User: The target is the nonstructural protein of Microvirus sp.

Target sequence: MKKLYAIIDTASTLIIGGVHVFAHDAAAIRFFGDLVGDPQTMMGRHPNDHNLLALASLDEETGELLTDGCPSVVVTGAALKASQQQAQEQAERSNG

Starting nanobody, numbered sequentially: EVQLVESGGGLVQAGGSLRLSCVASGILVRNHDMAWYRQPPGNERDWVATIMDFITAYADSVKGRFTVSRDNAKNTLYLQMNSLEPEDTATYYCWDEDSKIWGQGTLVTVSS

The predicted pose of the binder on its target:
Amino acid sequence: MKKLYAIIDTASTLIIGGVHVFAHDAAAIRFFGDLVGDPQTMMGRHPNDHNLLALASLDEETGELLTDGCPSVVVTGAALKASQQQAQEQAERSNG
Amino acid sequence: EVQLVESGGGLVQAGGSLRLSCVASGILVRNHDMAWYRQPPGNERDWVATIMDFITAYADSVKGRFTVSRDNAKNTLYLQMNSLEPEDTATYYCWDEDSKIWGQGTLVTVSS
Repeated sequence: MKKLYAIIDTASTLIIGGVHVFAHDAAAIRFFGDLVGDPQTMMGRHPNDHNLLALASLDEETGELLTDGCPSVVVTGAALKASQQQAQEQAERSNG
Repeated sequence: EVQLVESGGGLVQAGGSLRLSCVASGILVRNHDMAWYRQPPGNERDWVATIMDFITAYADSVKGRFTVSRDNAKNTLYLQMNSLEPEDTATYYCWDEDSKIWGQGTLVTVSS
């Protein structure tokens, strides 16, 4: 069983960069976190404008897409960026 | 070489709590994305929780009941398991996402 994810523009609710398949939420968050943490990406420069959604589950044996009604927010770009900044500040204090 | 050694498993009654530990060597747990998986008897290994520097994530079946954390000074990863159910019975494994190394596992049995 895998899950389908997308990154959306928070104002338009349009999907940006297509649909991604990951085994679970942590893998998707790792992917999204690399983008949010990279200042050369749109997500890194504008984290408040992007959210990570879980869209559906994929049964790999049957090919069936399974939903419980609507996409859910896994994490917002704003919250993820804030957490990354807090973790970075903590690390700098520990290394100092 | 990287080694992960789990401990803290055992028999517990439904509704009870248990804390698992994973002592790491060869890596610093602070620098790695670390996870817990579990393998119920006769089943595949399922993801439980992951801890990164900036966020934790949980499987839906354990959200609100389990908490992953780490103690960087002891180089140890923890899994606090509350409100345990018989369906939580499994061998629990520590996993390092970056080095792709598993621990040996610790058995948790939840009785009714």

Expert: All structures here are computed rather than measured, as is every verdict on whether a change strengthens, weakens or preserves binding.

User: In what direction, if any, would F54G+D98W move binding?

Expert: Sharply downward, by prediction, so the starting design remains the reference. Binder F54 in CDR2 lies against target L80, S83 and Q84, and D98 in CDR3 forms a salt bridge with target R30. The variant gives up both ring and charge and cannot be placed reliably, so either loss could be responsible.

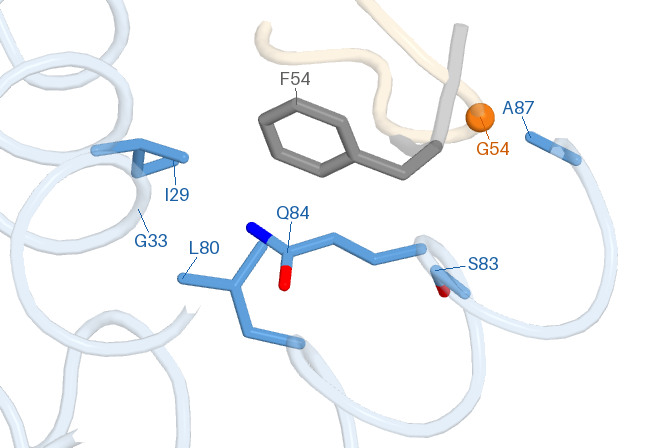
F54G near target L80, S83 and Q84, with the old side chain gray, the new residue orange and the target blue. Each close-up shows one of several predicted models, with close polar atoms joined by dashes; the discussion ignores those that don't recur across predictions.

User: Assess whether R30K+I55V damages binding.

Expert: It doesn't; predicted binding is stable, and the reference stands. The binder's own position 30, in CDR1, has no lasting contact either way. In CDR2, the shorter valine gives up I55's contacts with target V75 and L80 and only grazes target I29, apparently at little cost.

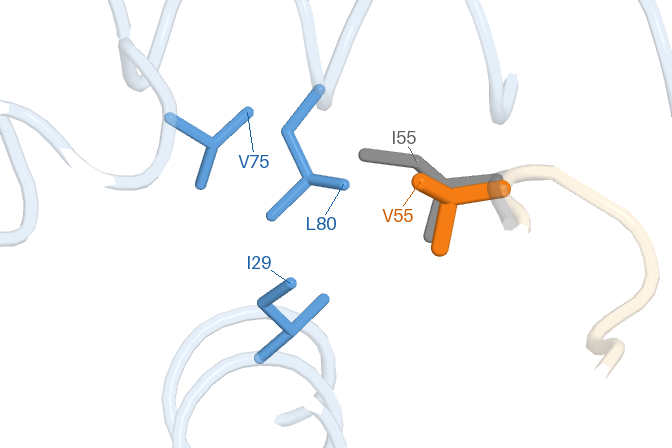
I55V with target I29, V75 and L80.

User: Does the M52F+D53F+I55Y variant lose affinity?

Expert: No, predicted affinity is preserved, and the substitutions are not kept. F52 adds target A26 to methionine's contacts with I29 and R30. F53 reaches target A87, Q88 and A91, where aspartate only brushed A87, and Y55 adds target I29 to V75 and L80. There seems to be room for rings, but no net benefit.

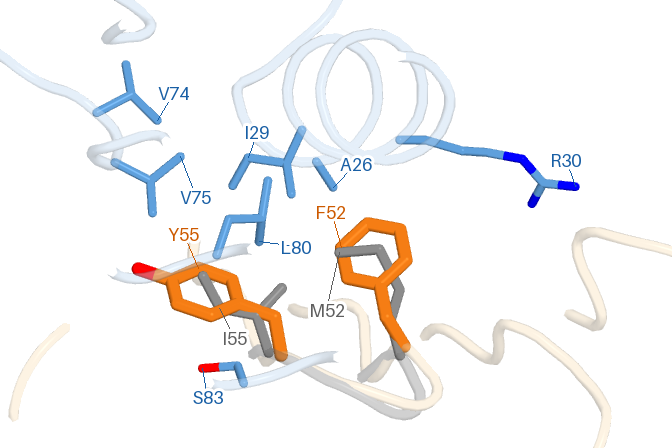
M52F+I55Y with target A26, I29, R30, V75 and L80.

User: Which way would T50I+M52Q move binding?

Expert: Far downward in the prediction, with no dependable placement, so the reference stays. In CDR2, T50 rests against target A26, and M52 against target I29 and R30. A polar amide may suit that greasy patch less than methionine or phenylalanine, or isoleucine may crowd A26.

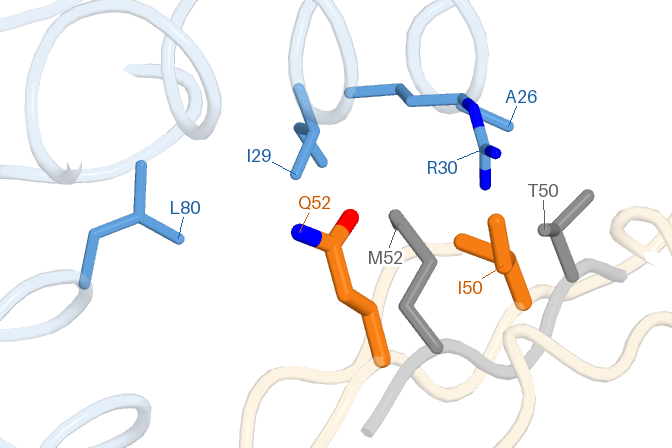
T50I+M52Q with target A26, I29 and R30.

User: Does V29I+E97D damage binding?

Expert: No, computed binding holds steady, and the reference is unchanged. Binder position 29 makes no consistent contact before or after. In CDR3, E97 only skims target R30, whereas D97 forms a salt bridge with it as D98 loses its own. One acid appears to stand in for another.

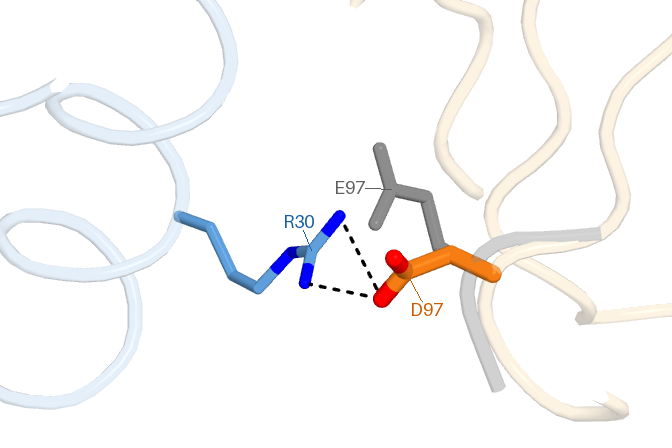
E97D with target R30.

User: Does the R30S+D33R variant lose affinity?

Expert: Yes, predicted affinity drops steeply, and the variant, whose position is uncertain, is discarded. Binder R30 has no regular contact to lose, but D33 in CDR1 pairs with target R30. Replacing that acid with arginine probably turns attraction into repulsion, though the serine is not tested alone.

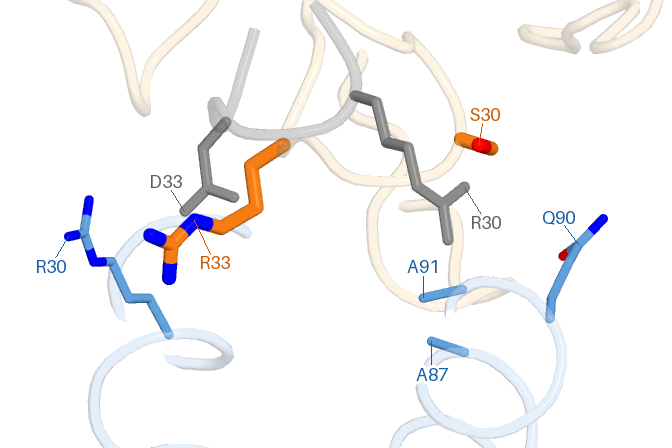
R30S+D33R with target R30, A87, Q90 and A91.

User: In what direction would D33E+D98Y move binding?

Expert: Upward, by prediction, and this becomes the reference. The longer E33 keeps the salt bridge to target R30, while Y98 gives up aspartate's bridge and finds no stable partner. Binder F54 shifts from target L80 and Q84 to Q86 and A87, D53 settles against target A87, and A57 loosens from target A26. Glutamate's reach may permit a better seating, but neither substitution is isolated.

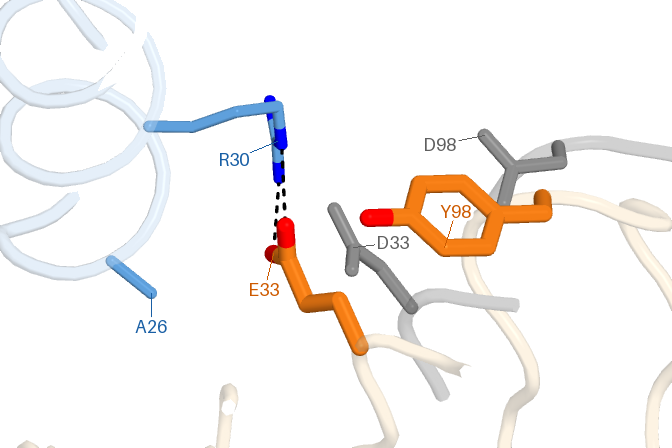
D33E+D98Y with target A26 and R30.

User: Assess whether R30E+D53I+F54Y damages binding.

Expert: It does; predicted binding suffers, and the reference stays. Binder position 30 remains out of contact, and I53 only brushes target A87, which D53 leans against. Y54 slides from target Q86, A87 and Q90 toward L80 and Q84, losing the backbone hydrogen bond to S83. That lost bond may contribute to the decline.

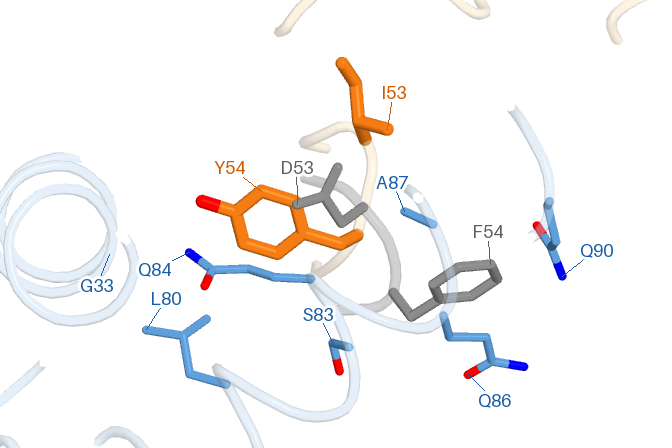
D53I+F54Y with target L80, S83, Q84, Q86, A87 and Q90.

User: Does the D53N+A57P variant lose affinity?

Expert: Yes, predicted affinity falls, so the pair is set aside. In CDR2, P57 fits against target A26 and I29, which alanine only grazes. However, N53 hardly reaches target A87, and binder F54 moves from target Q86 and A87 back to L80 and Q84. The shifted loop may outweigh proline's closer fit.

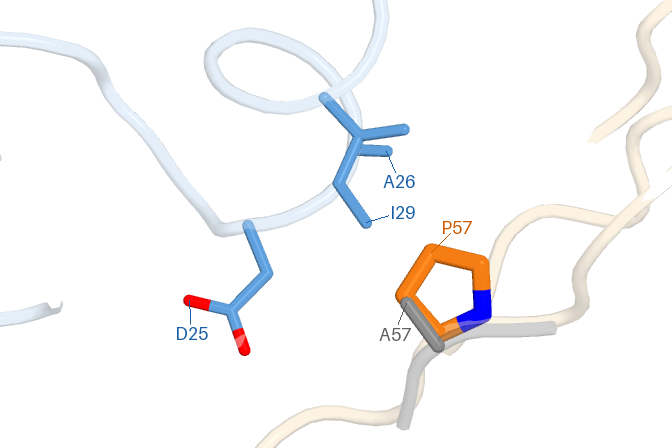
A57P with target D25, A26 and I29.

User: Which way would D53N+F54L+A57P move binding?

Expert: Upward in the prediction, making this the new reference. P57 again meets target A26 and I29, and binder M52 gains contact with target R30. N53 now hydrogen-bonds to target S83, including its backbone, and Q86. L54 keeps the backbone bond to S83 and lies against S83 and Q86. Only F54L separates this from the previous step, so leucine makes the difference in this setting, perhaps by letting asparagine approach the target helix.

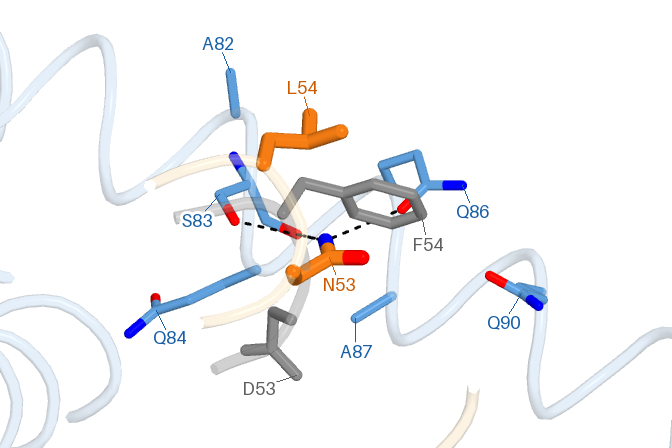
D53N+F54L with target S83, Q86 and A87.

User: Does E33D+L54A+P57A damage binding?

Expert: It does; modelled binding weakens, and the reference holds. D33 falls short of E33's salt bridge with target R30. A54 keeps the bond to target S83 but loses Q86, and A57 only skims target D25, A26 and I29. Binder I55 gains target I29 and A79, but trimming three side chains seems to cost more.

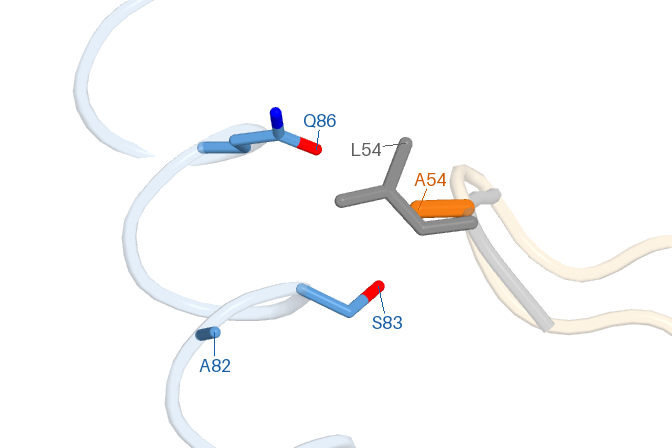
L54A with target A82, S83 and Q86.

User: Does the N31D+M34L variant lose affinity?

Expert: No, it is predicted to gain affinity and becomes the reference. In CDR1, N31 only grazes target Q90, and D31 has no persistent contact. Neither M34 nor L34 engages the target. The contacts do not explain this gain.

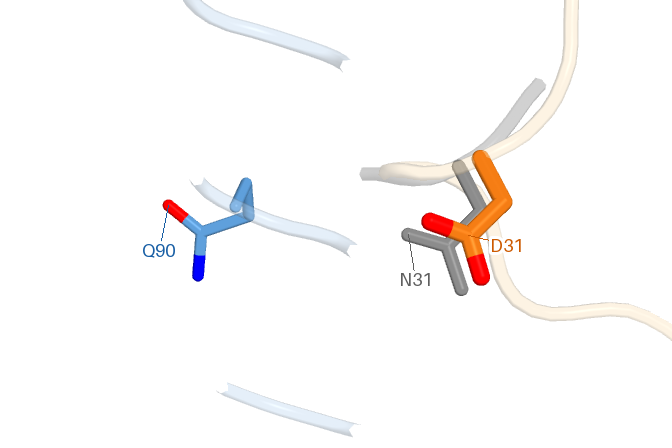
N31D with target Q90.

User: In what direction would E33W+N53T move binding?

Expert: Steeply downward, by prediction, with no trustworthy arrangement, so the reference is retained. Tryptophan cannot supply E33's charge for target R30, and the shorter threonine may miss N53's hydrogen bonds to target S83 and Q86. Either could account for the drop.

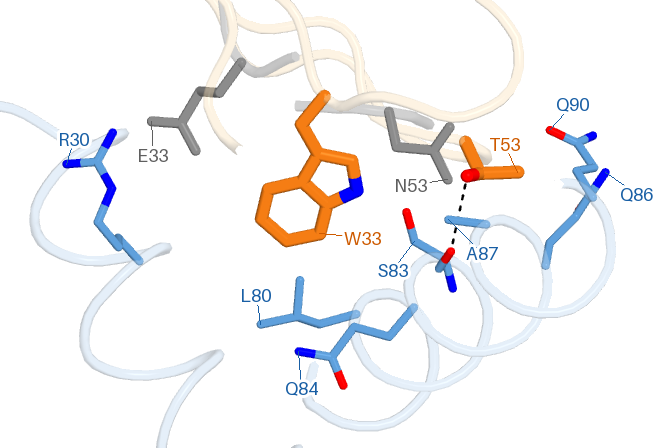
E33W+N53T with target R30, S83 and Q86.

User: Assess whether E33D+I55M damages binding.

Expert: It does; predicted binding suffers badly, the placement is uncertain, and the reference stays. Aspartate may again fall short of target R30, although it reaches in the starting design. I55 sits against target V75, A79 and S83, where flexible methionine may fit less well. Since valine and tyrosine are tolerated in earlier combinations, this does not show that isoleucine is required.

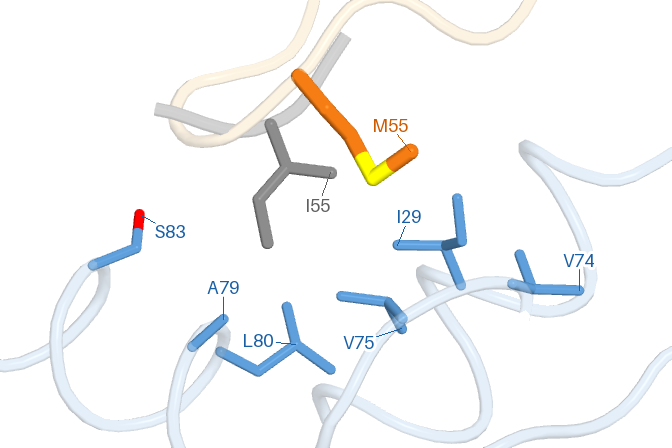
I55M with target V75, A79 and S83.

User: Does the E33D+M52R+E97K variant lose affinity?

Expert: Yes, the predicted loss is large, and with no reliable complex it is not kept. In the reference, E33 and E97 both form salt bridges with target R30, and M52 covers target A26, I29 and R30. Shortening one acid and adding two positive charges beside that arginine plausibly repels it.

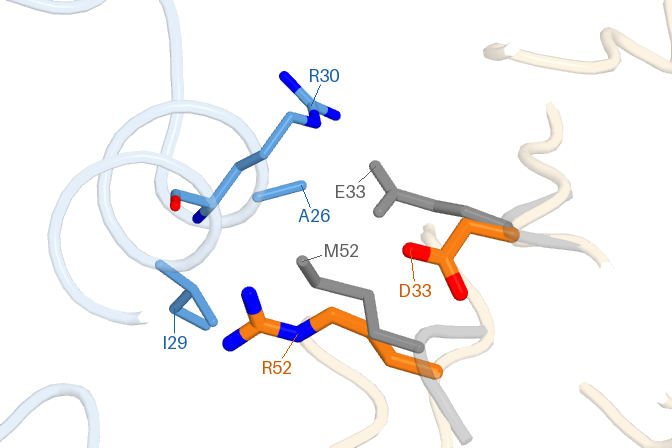
E33D+M52R laid onto the earlier design's pose, with target A26, I29 and R30.

User: Which way would R30G+E97G move binding?

Expert: Far downward, by prediction, leaving the reference in place. Binder R30 only brushes target S94, but E97 has a salt bridge with target R30, and neither glycine holds any contact. Framework Y37 loses its hydrogen bond to target H24, while binder D60 pairs with target K3 but nears the like charge of D25. The lost bridge is a likely cause, though glycines may also loosen the loops.

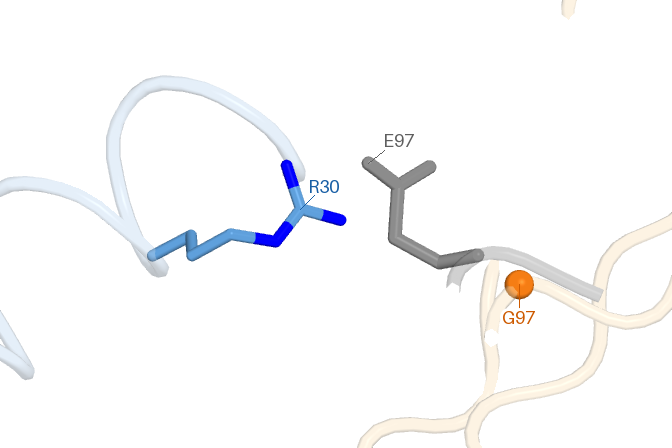
E97G with target R30.

User: Which design is best overall, and what does this target want from a binder?

Expert: The best carries N31D+D33E+M34L+D53N+F54L+A57P+D98Y. Its predicted binding is far better than the start's, and its interface is modelled with confidence.

Final sequence: EVQLVESGGGLVQAGGSLRLSCVASGILVRDHELAWYRQPPGNERDWVATIMNLITPYADSVKGRFTVSRDNAKNTLYLQMNSLEPEDTATYYCWDEYSKIWGQGTLVTVSS

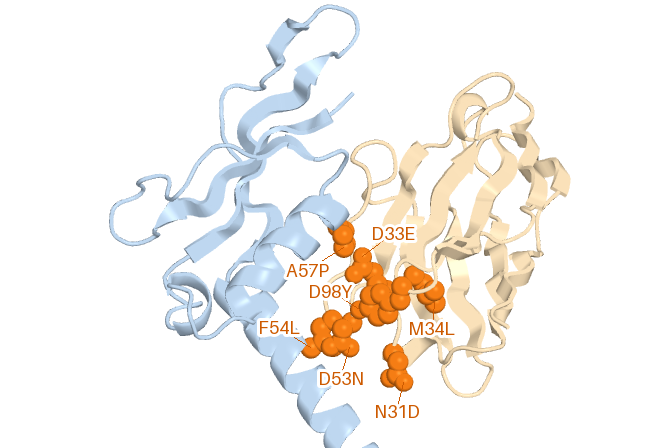
The whole final complex, with the target pale blue, the binder pale orange and side chains that differ from the start as orange spheres.

The predictions favor acids around target R30, supplied by binder E33 and E97. Beside them, target A26 and I29 suit largely nonpolar side chains, with M52 and P57 meeting both and T50 meeting A26. Framework W47 lies against target H24 and A26, and Y37 hydrogen-bonds to H24, though neither is varied.

Along the target helix bearing S83 and Q86, the predictions favor a hydrogen-bonding asparagine at binder position 53 together with leucine at 54, whose backbone bonds to S83. A hydrophobic residue at 55 covers target V75 and A79. D31 and L34 help as a pair, for reasons the contacts leave open.

Most substitutions are judged in combination, but the predictions argue against positive charge near target R30, removing the acids at binder 33 or 97, shortening E33 in the later designs, a polar residue at 52, and cutting position 54 down to alanine or glycine.